The target is the immunity protein Imm1 from Mycobacteriaceae: MLLRWDDQEVHVNDAEELDSRLESLAKSGSAPVLVSVAGSAGTLSLGVGHQSGGLLLFADNDRSQPPLHSVGDGDAGGGEVEFARGDATVGFFPRCLVDHGVMLQAAREFFDTGTLPMCVVWEAEPSPATGNAAELVT

The starting design is a 70-residue minibinder: MSRKTQRLEDQMSALVRENFGLELDSALEMKAEVDRRPDRLTEAKRRRFAALFFMFVLYFEVDRALEAAQ

This is the structural model for those sequences.
């Protein structure tokens, strides 16, 4: 299974190695970062290293459904939480964040199954039609 | 890059061209410029760009994953 973040690319061979890589990134003291994990059904992106919690994003390989983000118990009051993607940042409201342990559990489930983790509540971003991004225009 | 991912990039490029007068080559450059000058966009246009960029990032990661599986 292939992990990607910034200009780095690492193969992980088991779930323990996945956990170790994600914990190392979370503890590095660097800015929060998005890590992508390729699976058989789609790609899971993980926001690691933020003190408020973890973020999960999912897009299926066919891009036949809108991308999903995690839903946690965070309060809607407050500014966006940012994660680095290369030289840019991607912002999310705190309600998207889950406990760090839940994020790791979800990542392990995805490693084992290659499919959307069931331990996380998911919400679609604003594109209402499956596979039709044109509805974001206008 | 897939057709769906390209359509998202094209929509972002059009928005940047119309509001900044720039032709930028990549979604990352466009995001950096929008972040540098958010005053060039209305609130509605900033939200639209953010949604397009979110979808682009995710679809681009899928495109990369599928290409690497070759």

The site spans several Imm1 strands and neighboring loops. The strands present hydrophobic Leu57, Val90 and Phe92 along with positively charged Arg4 and Arg85, while the loops supply Arg63, Pro67 and the stretch from Glu125 to Pro128. The binder meets this surface mainly through helix 3.

All structures and outcomes here are computed rather than measured, so real binding may differ. Each candidate is built on and compared with the template, the best design so far.

## Candidate 1: p.Met55Ala

Against the template, p.Met55Ala likely loses on binding by a wide margin. Binder Met55, in helix 3, rests on target Pro67, and with alanine the binder cannot be placed reliably. A methyl group is probably too short to preserve that hydrophobic contact.

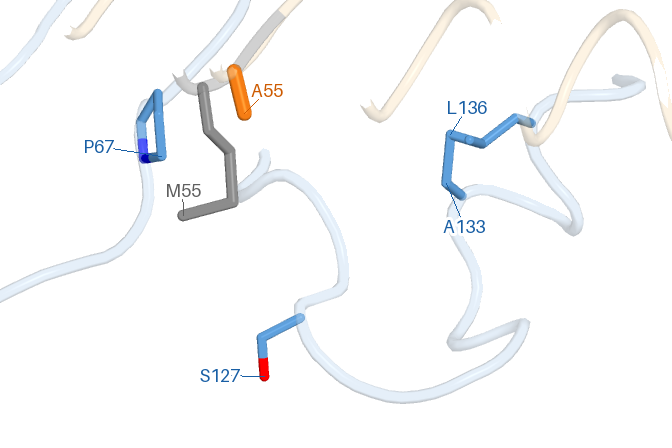
The p.Met55Ala substitution, with the old side chain in gray, the new in orange, and target Pro67, Ser127, Ala133 and Leu136 in blue. These views use one predicted model apiece and draw its polar contacts as dashes; a bond that most other predictions lack is treated as absent in the text.

## Candidate 2: p.Arg64Lys

For p.Arg64Lys, the predicted effect is favorable for binding. Binder Arg64, in helix 3, puts its positive charge near target Arg4 and Arg85. Lysine lies against Arg4 without that close approach of charges, so although still positive, it probably eases repulsion. This candidate becomes the template.

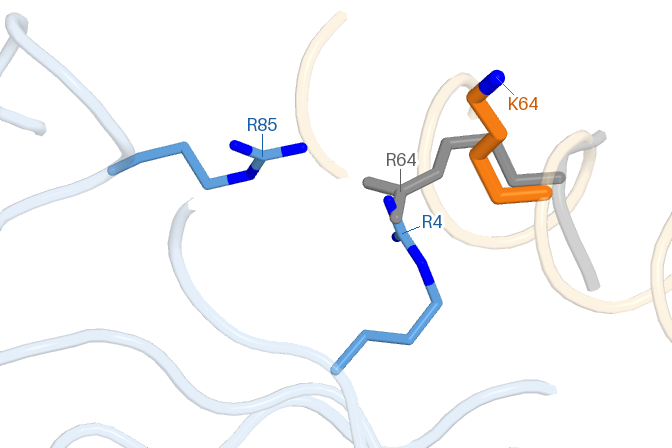
The p.Arg64Lys substitution beside target Arg4 and Arg85.

## Candidate 3: p.Leu28Ala and p.Met55Tyr

Together, p.Leu28Ala and p.Met55Tyr are predicted to strengthen binding. Binder position 28, in helix 2, only grazes the target before and after. Tyr55 keeps methionine's contact with target Pro67, extends along Glu125 to Pro128, and hydrogen-bonds to the backbone of Glu125 and Ser127. Binder Ala51 also gains contact with target Pro128, and binder Phe53 with target Ala88.

Tyrosine suits such a loop, offering a ring to prolines and a hydroxyl to exposed backbone. It is the plausible contributor, but neither substitution is tested alone. Both enter the template.

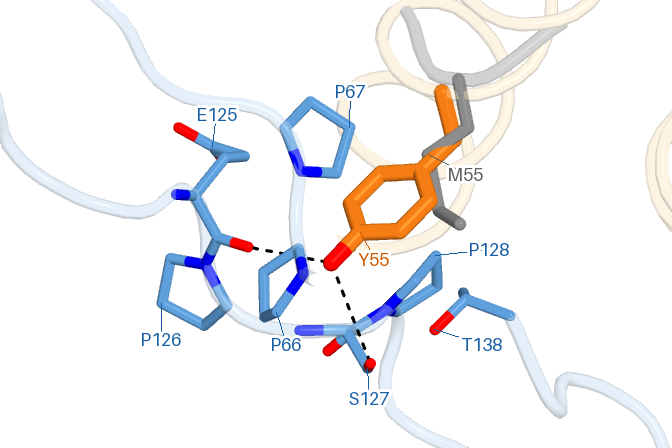
The p.Met55Tyr substitution with target Pro66, Pro67 and Glu125 to Pro128.

## Candidate 4: p.Phe54Ile

Against the template, p.Phe54Ile likely wins on binding. In helix 3, Phe54 touches target Leu57, Pro67, Phe92 and Glu125, whereas isoleucine keeps only Phe92 and Glu125. Binder Lys31 and Phe53 gain contacts with target Ala88 and Val90 respectively, while Tyr55 loses its hydrogen bond to target Ser127. The smaller side chain may let its neighbors settle more comfortably. Ile54 is carried forward.

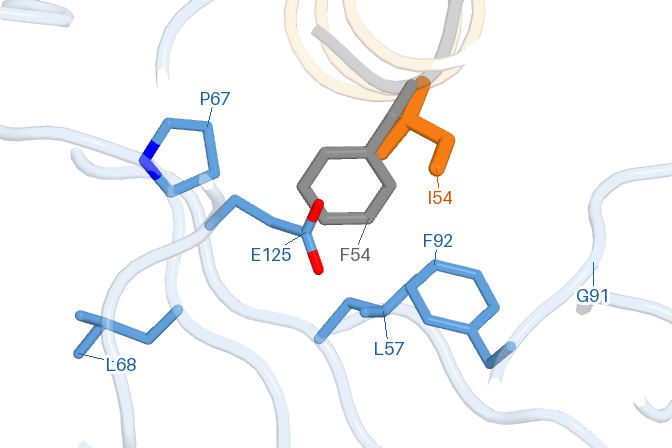
The p.Phe54Ile substitution among target Leu57, Pro67, Phe92 and Glu125.

## Candidate 5: p.Ala44Ser

The computed effect of p.Ala44Ser is neutral for binding. Neither residue makes lasting contact with Imm1 from this helix 3 position, so the added hydroxyl presumably has no partner there. The template keeps Ala44.

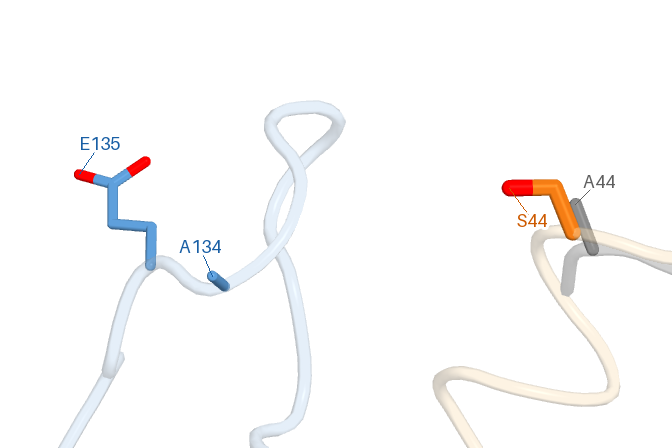
The p.Ala44Ser substitution with target Ala134 and Glu135.

## Candidate 6: p.Val57Tyr

With p.Val57Tyr, binding is expected to get neither stronger nor weaker. Binder Val57, in helix 3, leans on target Arg85. Tyrosine retains this, reaches target Leu34 and hydrogen-bonds to Ser45, while binder Ile54 picks up target Val90. The cost of stripping water from polar groups may offset these gains. Val57 stays.

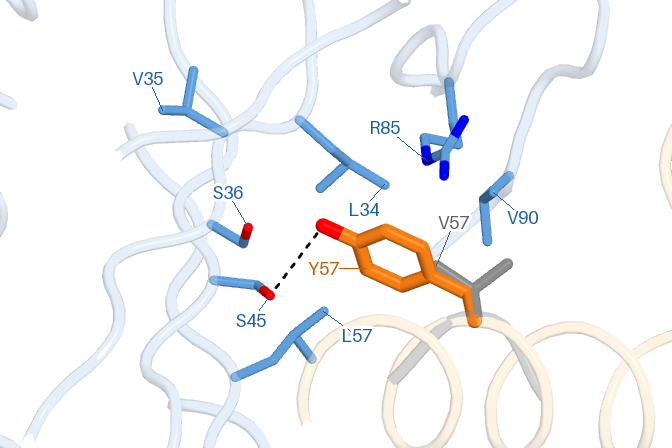
The p.Val57Tyr substitution near target Leu34, Ser45 and Arg85.

## Candidate 7: p.Leu58Ala

Against the template, p.Leu58Ala likely ties on binding. Like leucine, alanine at this helix 3 position touches target Leu57 and Pro67. Binder Phe53 leaves target Ala88, but binder Ile54, Tyr55 and Tyr59 gain contacts with target Leu57, Pro66 and the Arg63 backbone respectively, perhaps compensating for the lost bulk. The template retains Leu58.

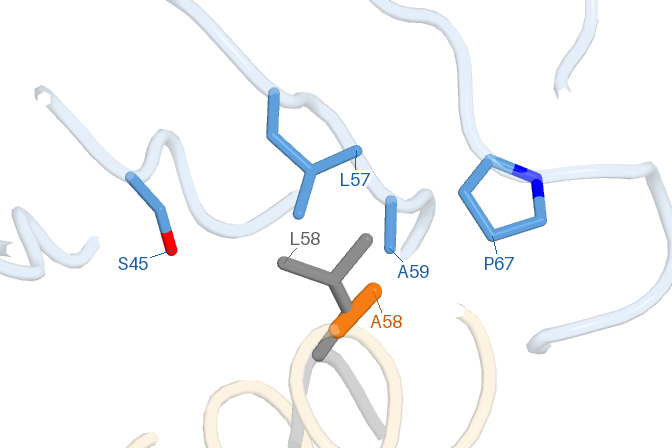
The p.Leu58Ala substitution with target Ser45, Leu57, Ala59 and Pro67.

## Candidate 8: p.Leu58Tyr and p.Phe60His

Together, p.Leu58Tyr and p.Phe60His are predicted to be unfavorable for binding. Both lie in helix 3. Tyr58 keeps leucine's contacts and reaches further, hydrogen-bonding to target Glu125 and the Leu68 backbone. His60 adds a hydrogen bond to target Arg85, which phenylalanine simply rests against.

However, binder Lys31 and Phe53 lose target Ala88, Lys31 loses its hydrogen bond to the target's Thr89 backbone, and binder Lys64 nears the positive charge of target Arg85. The new contacts may come at the expense of the wider fit, though neither substitution can be singled out. Both are dropped.

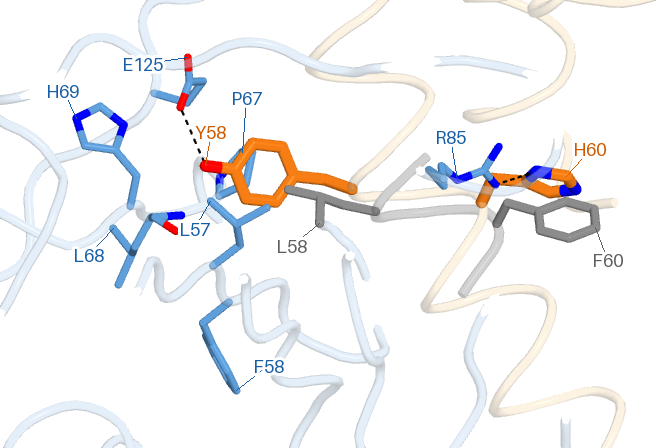
The p.Leu58Tyr and p.Phe60His substitutions with target Leu57, Pro67, Leu68, Arg85 and Glu125.

## Candidate 9: p.Ala51Ser

The likely effect of p.Ala51Ser is that binding stays about the same. Serine preserves this helix 3 position's contact with target Pro128 and adds a hydrogen bond to the Pro126 backbone. That bond may merely replace one with water. Ala51 remains.

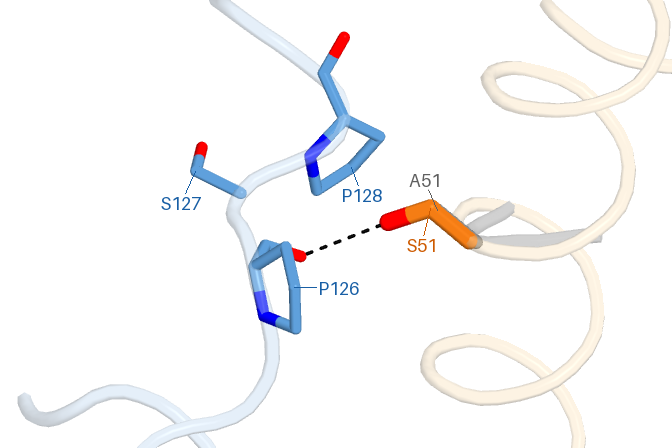
The p.Ala51Ser substitution beside target Pro126, Ser127 and Pro128.

## Candidate 10: p.Ile54Val

Compared with the template, p.Ile54Val likely ties on binding. Valine still touches target Phe92 and Glu125, although binder Lys31 loses target Ala88 and binder Tyr55 loses its hold on Glu125. Either compact, branched side chain appears adequate here. The template keeps Ile54.

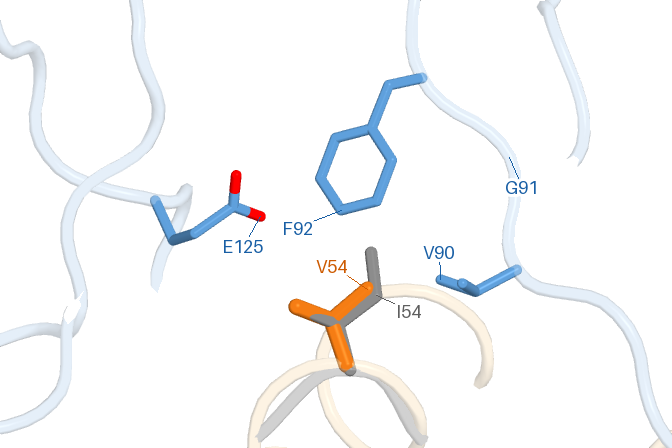
The p.Ile54Val substitution with target Val90, Phe92 and Glu125.

## Candidate 11: p.Lys64Arg

For p.Lys64Arg, the expected effect is unfavorable for binding. Arginine touches target Arg4 as lysine does, and even hydrogen-bonds to it through the binder backbone, but it brings like charges together again. Binder Ala65 also loses target Ala38. Repulsion would explain both this result and candidate 2. Lys64 stays.

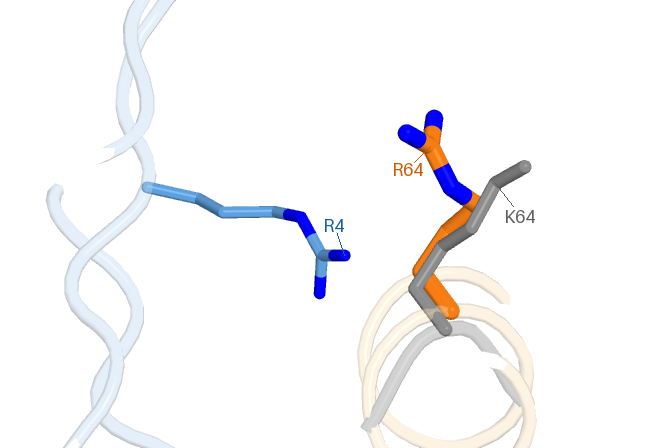
The p.Lys64Arg substitution next to target Arg4.

## Candidate 12: p.Tyr59Thr and p.Asp63Asn

With p.Tyr59Thr and p.Asp63Asn, binding is predicted to get much weaker. In the template's helix 3, Tyr59 lies against target Arg63 and Pro67, and binder Asp63 forms a salt bridge with that arginine. The candidate has no dependable bound arrangement. Losing the ring, the negative charge or both could be responsible, and neither substitution is kept.

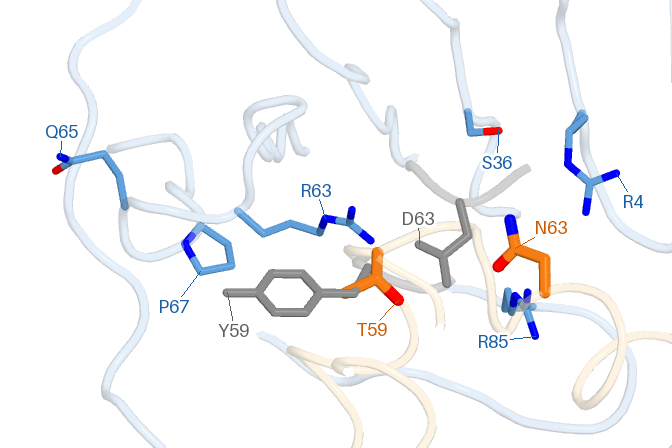
The p.Tyr59Thr and p.Asp63Asn substitutions laid onto the template's pose, with target Arg63, Gln65 and Pro67.

## Candidate 13: p.Thr42Tyr

Against the template, p.Thr42Tyr likely loses heavily on binding. Thr42 sits in a binder loop without persistent target contact, yet tyrosine leaves the binder's placement uncertain. The contacts do not explain this; a disturbed turn into helix 3 is one possibility. Thr42 is retained.

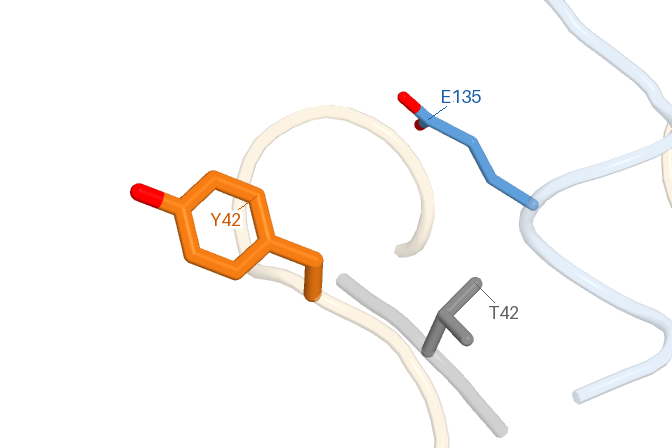
The p.Thr42Tyr substitution with target Glu135.

## Candidate 14: p.Asp35Ser and p.Glu61Lys

The modelled effect of p.Asp35Ser with p.Glu61Lys is strongly unfavorable for binding. Binder Asp35, in helix 2, only brushes target Thr89, whereas Glu61, in helix 3, forms salt bridges with target Arg4 and Arg85 and hydrogen-bonds to Ser36. No convincing complex emerges for the candidate. Reversing the charge beside those arginines is the probable cause, although the pairing prevents a firm assignment. The template is unchanged.

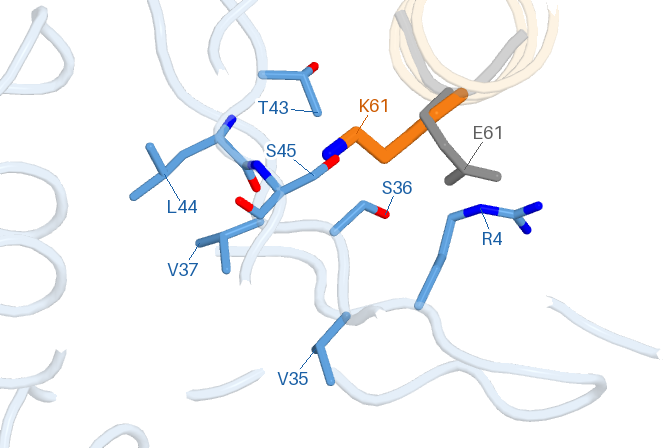
The p.Glu61Lys substitution laid onto the template's pose, with target Arg4, Ser36 and Ser45.

## Candidate 15: p.Tyr59Trp

The p.Tyr59Trp substitution is expected to make binding neither stronger nor weaker. Tryptophan stays on target Arg63 but gives up Pro67, while binder Tyr55 gains target Pro66. Either aromatic ring seems able to accommodate the arginine's flat, charged end. Tyr59 remains.

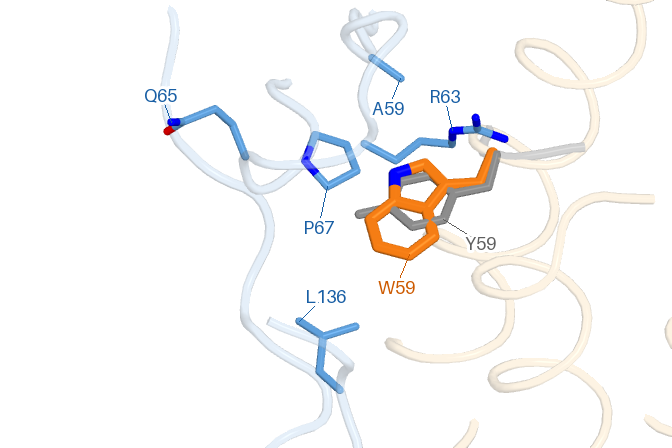
The p.Tyr59Trp substitution near target Arg63, Gln65 and Pro67.

## Candidate 16: p.Leu52Pro

Against the template, p.Leu52Pro likely loses on binding by a large margin. Both residues touch target Pro128, but binder Lys4 and Tyr55 lose hydrogen bonds to the backbone of target Asp62 and Glu125 respectively. Binder Lys31 leaves target Ala88, and binder Asp35 approaches the like charge of target Glu82. Proline lacks a backbone hydrogen-bond donor and probably distorts helix 3, outweighing new contacts with target Val90 and Phe93. Leu52 stays.

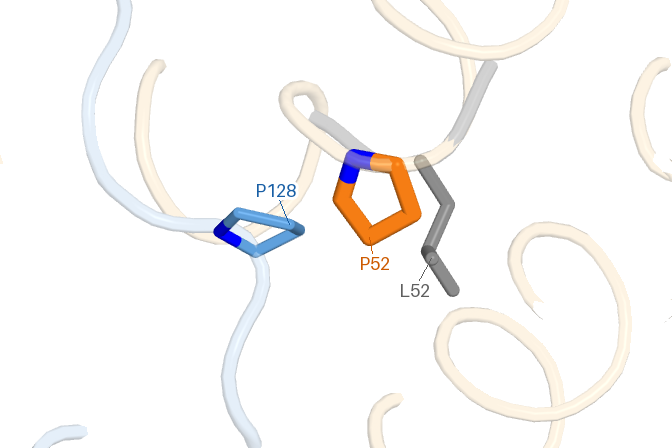
The p.Leu52Pro substitution beside target Pro128.

## What Imm1 wants from a binder

The best design is candidate 4, which carries p.Leu28Ala, p.Phe54Ile, p.Met55Tyr and p.Arg64Lys and is predicted to bind far better than the start: MSRKTQRLEDQMSALVRENFGLELDSAAEMKAEVDRRPDRLTEAKRRRFAALFIYFVLYFEVDKALEAAQ

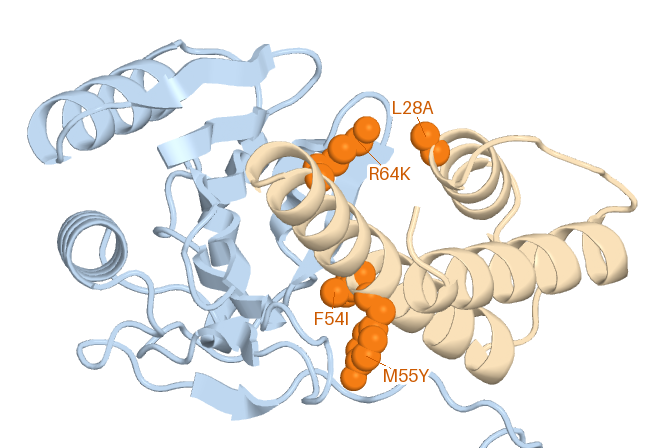
The final complex, with the target in pale blue, the binder in pale orange and side chains that differ from the start as orange spheres.

The predictions favor an intact helix 3 that answers the target's arginines with acids: binder Glu61 for target Arg4 and Arg85, and binder Asp63 for target Arg63. They also favor an aromatic ring at binder position 59, lysine over arginine at 64, and isoleucine or valine at 54. Position 55 appears to need reach, with tyrosine spanning target Pro67 and the Glu125 to Pro128 loop.

On the binder, serine at 44 or 51, tyrosine at 57 and alanine at 58 are each tolerated without predicted gain. The predictions disfavor alanine at 55, proline at 52 and tyrosine at 42, as well as the pairs Tyr58 with His60, Thr59 with Asn63, and Ser35 with Lys61. Overall, they favor matched charge and a good fit across the whole site over extra hydrogen bonds alone.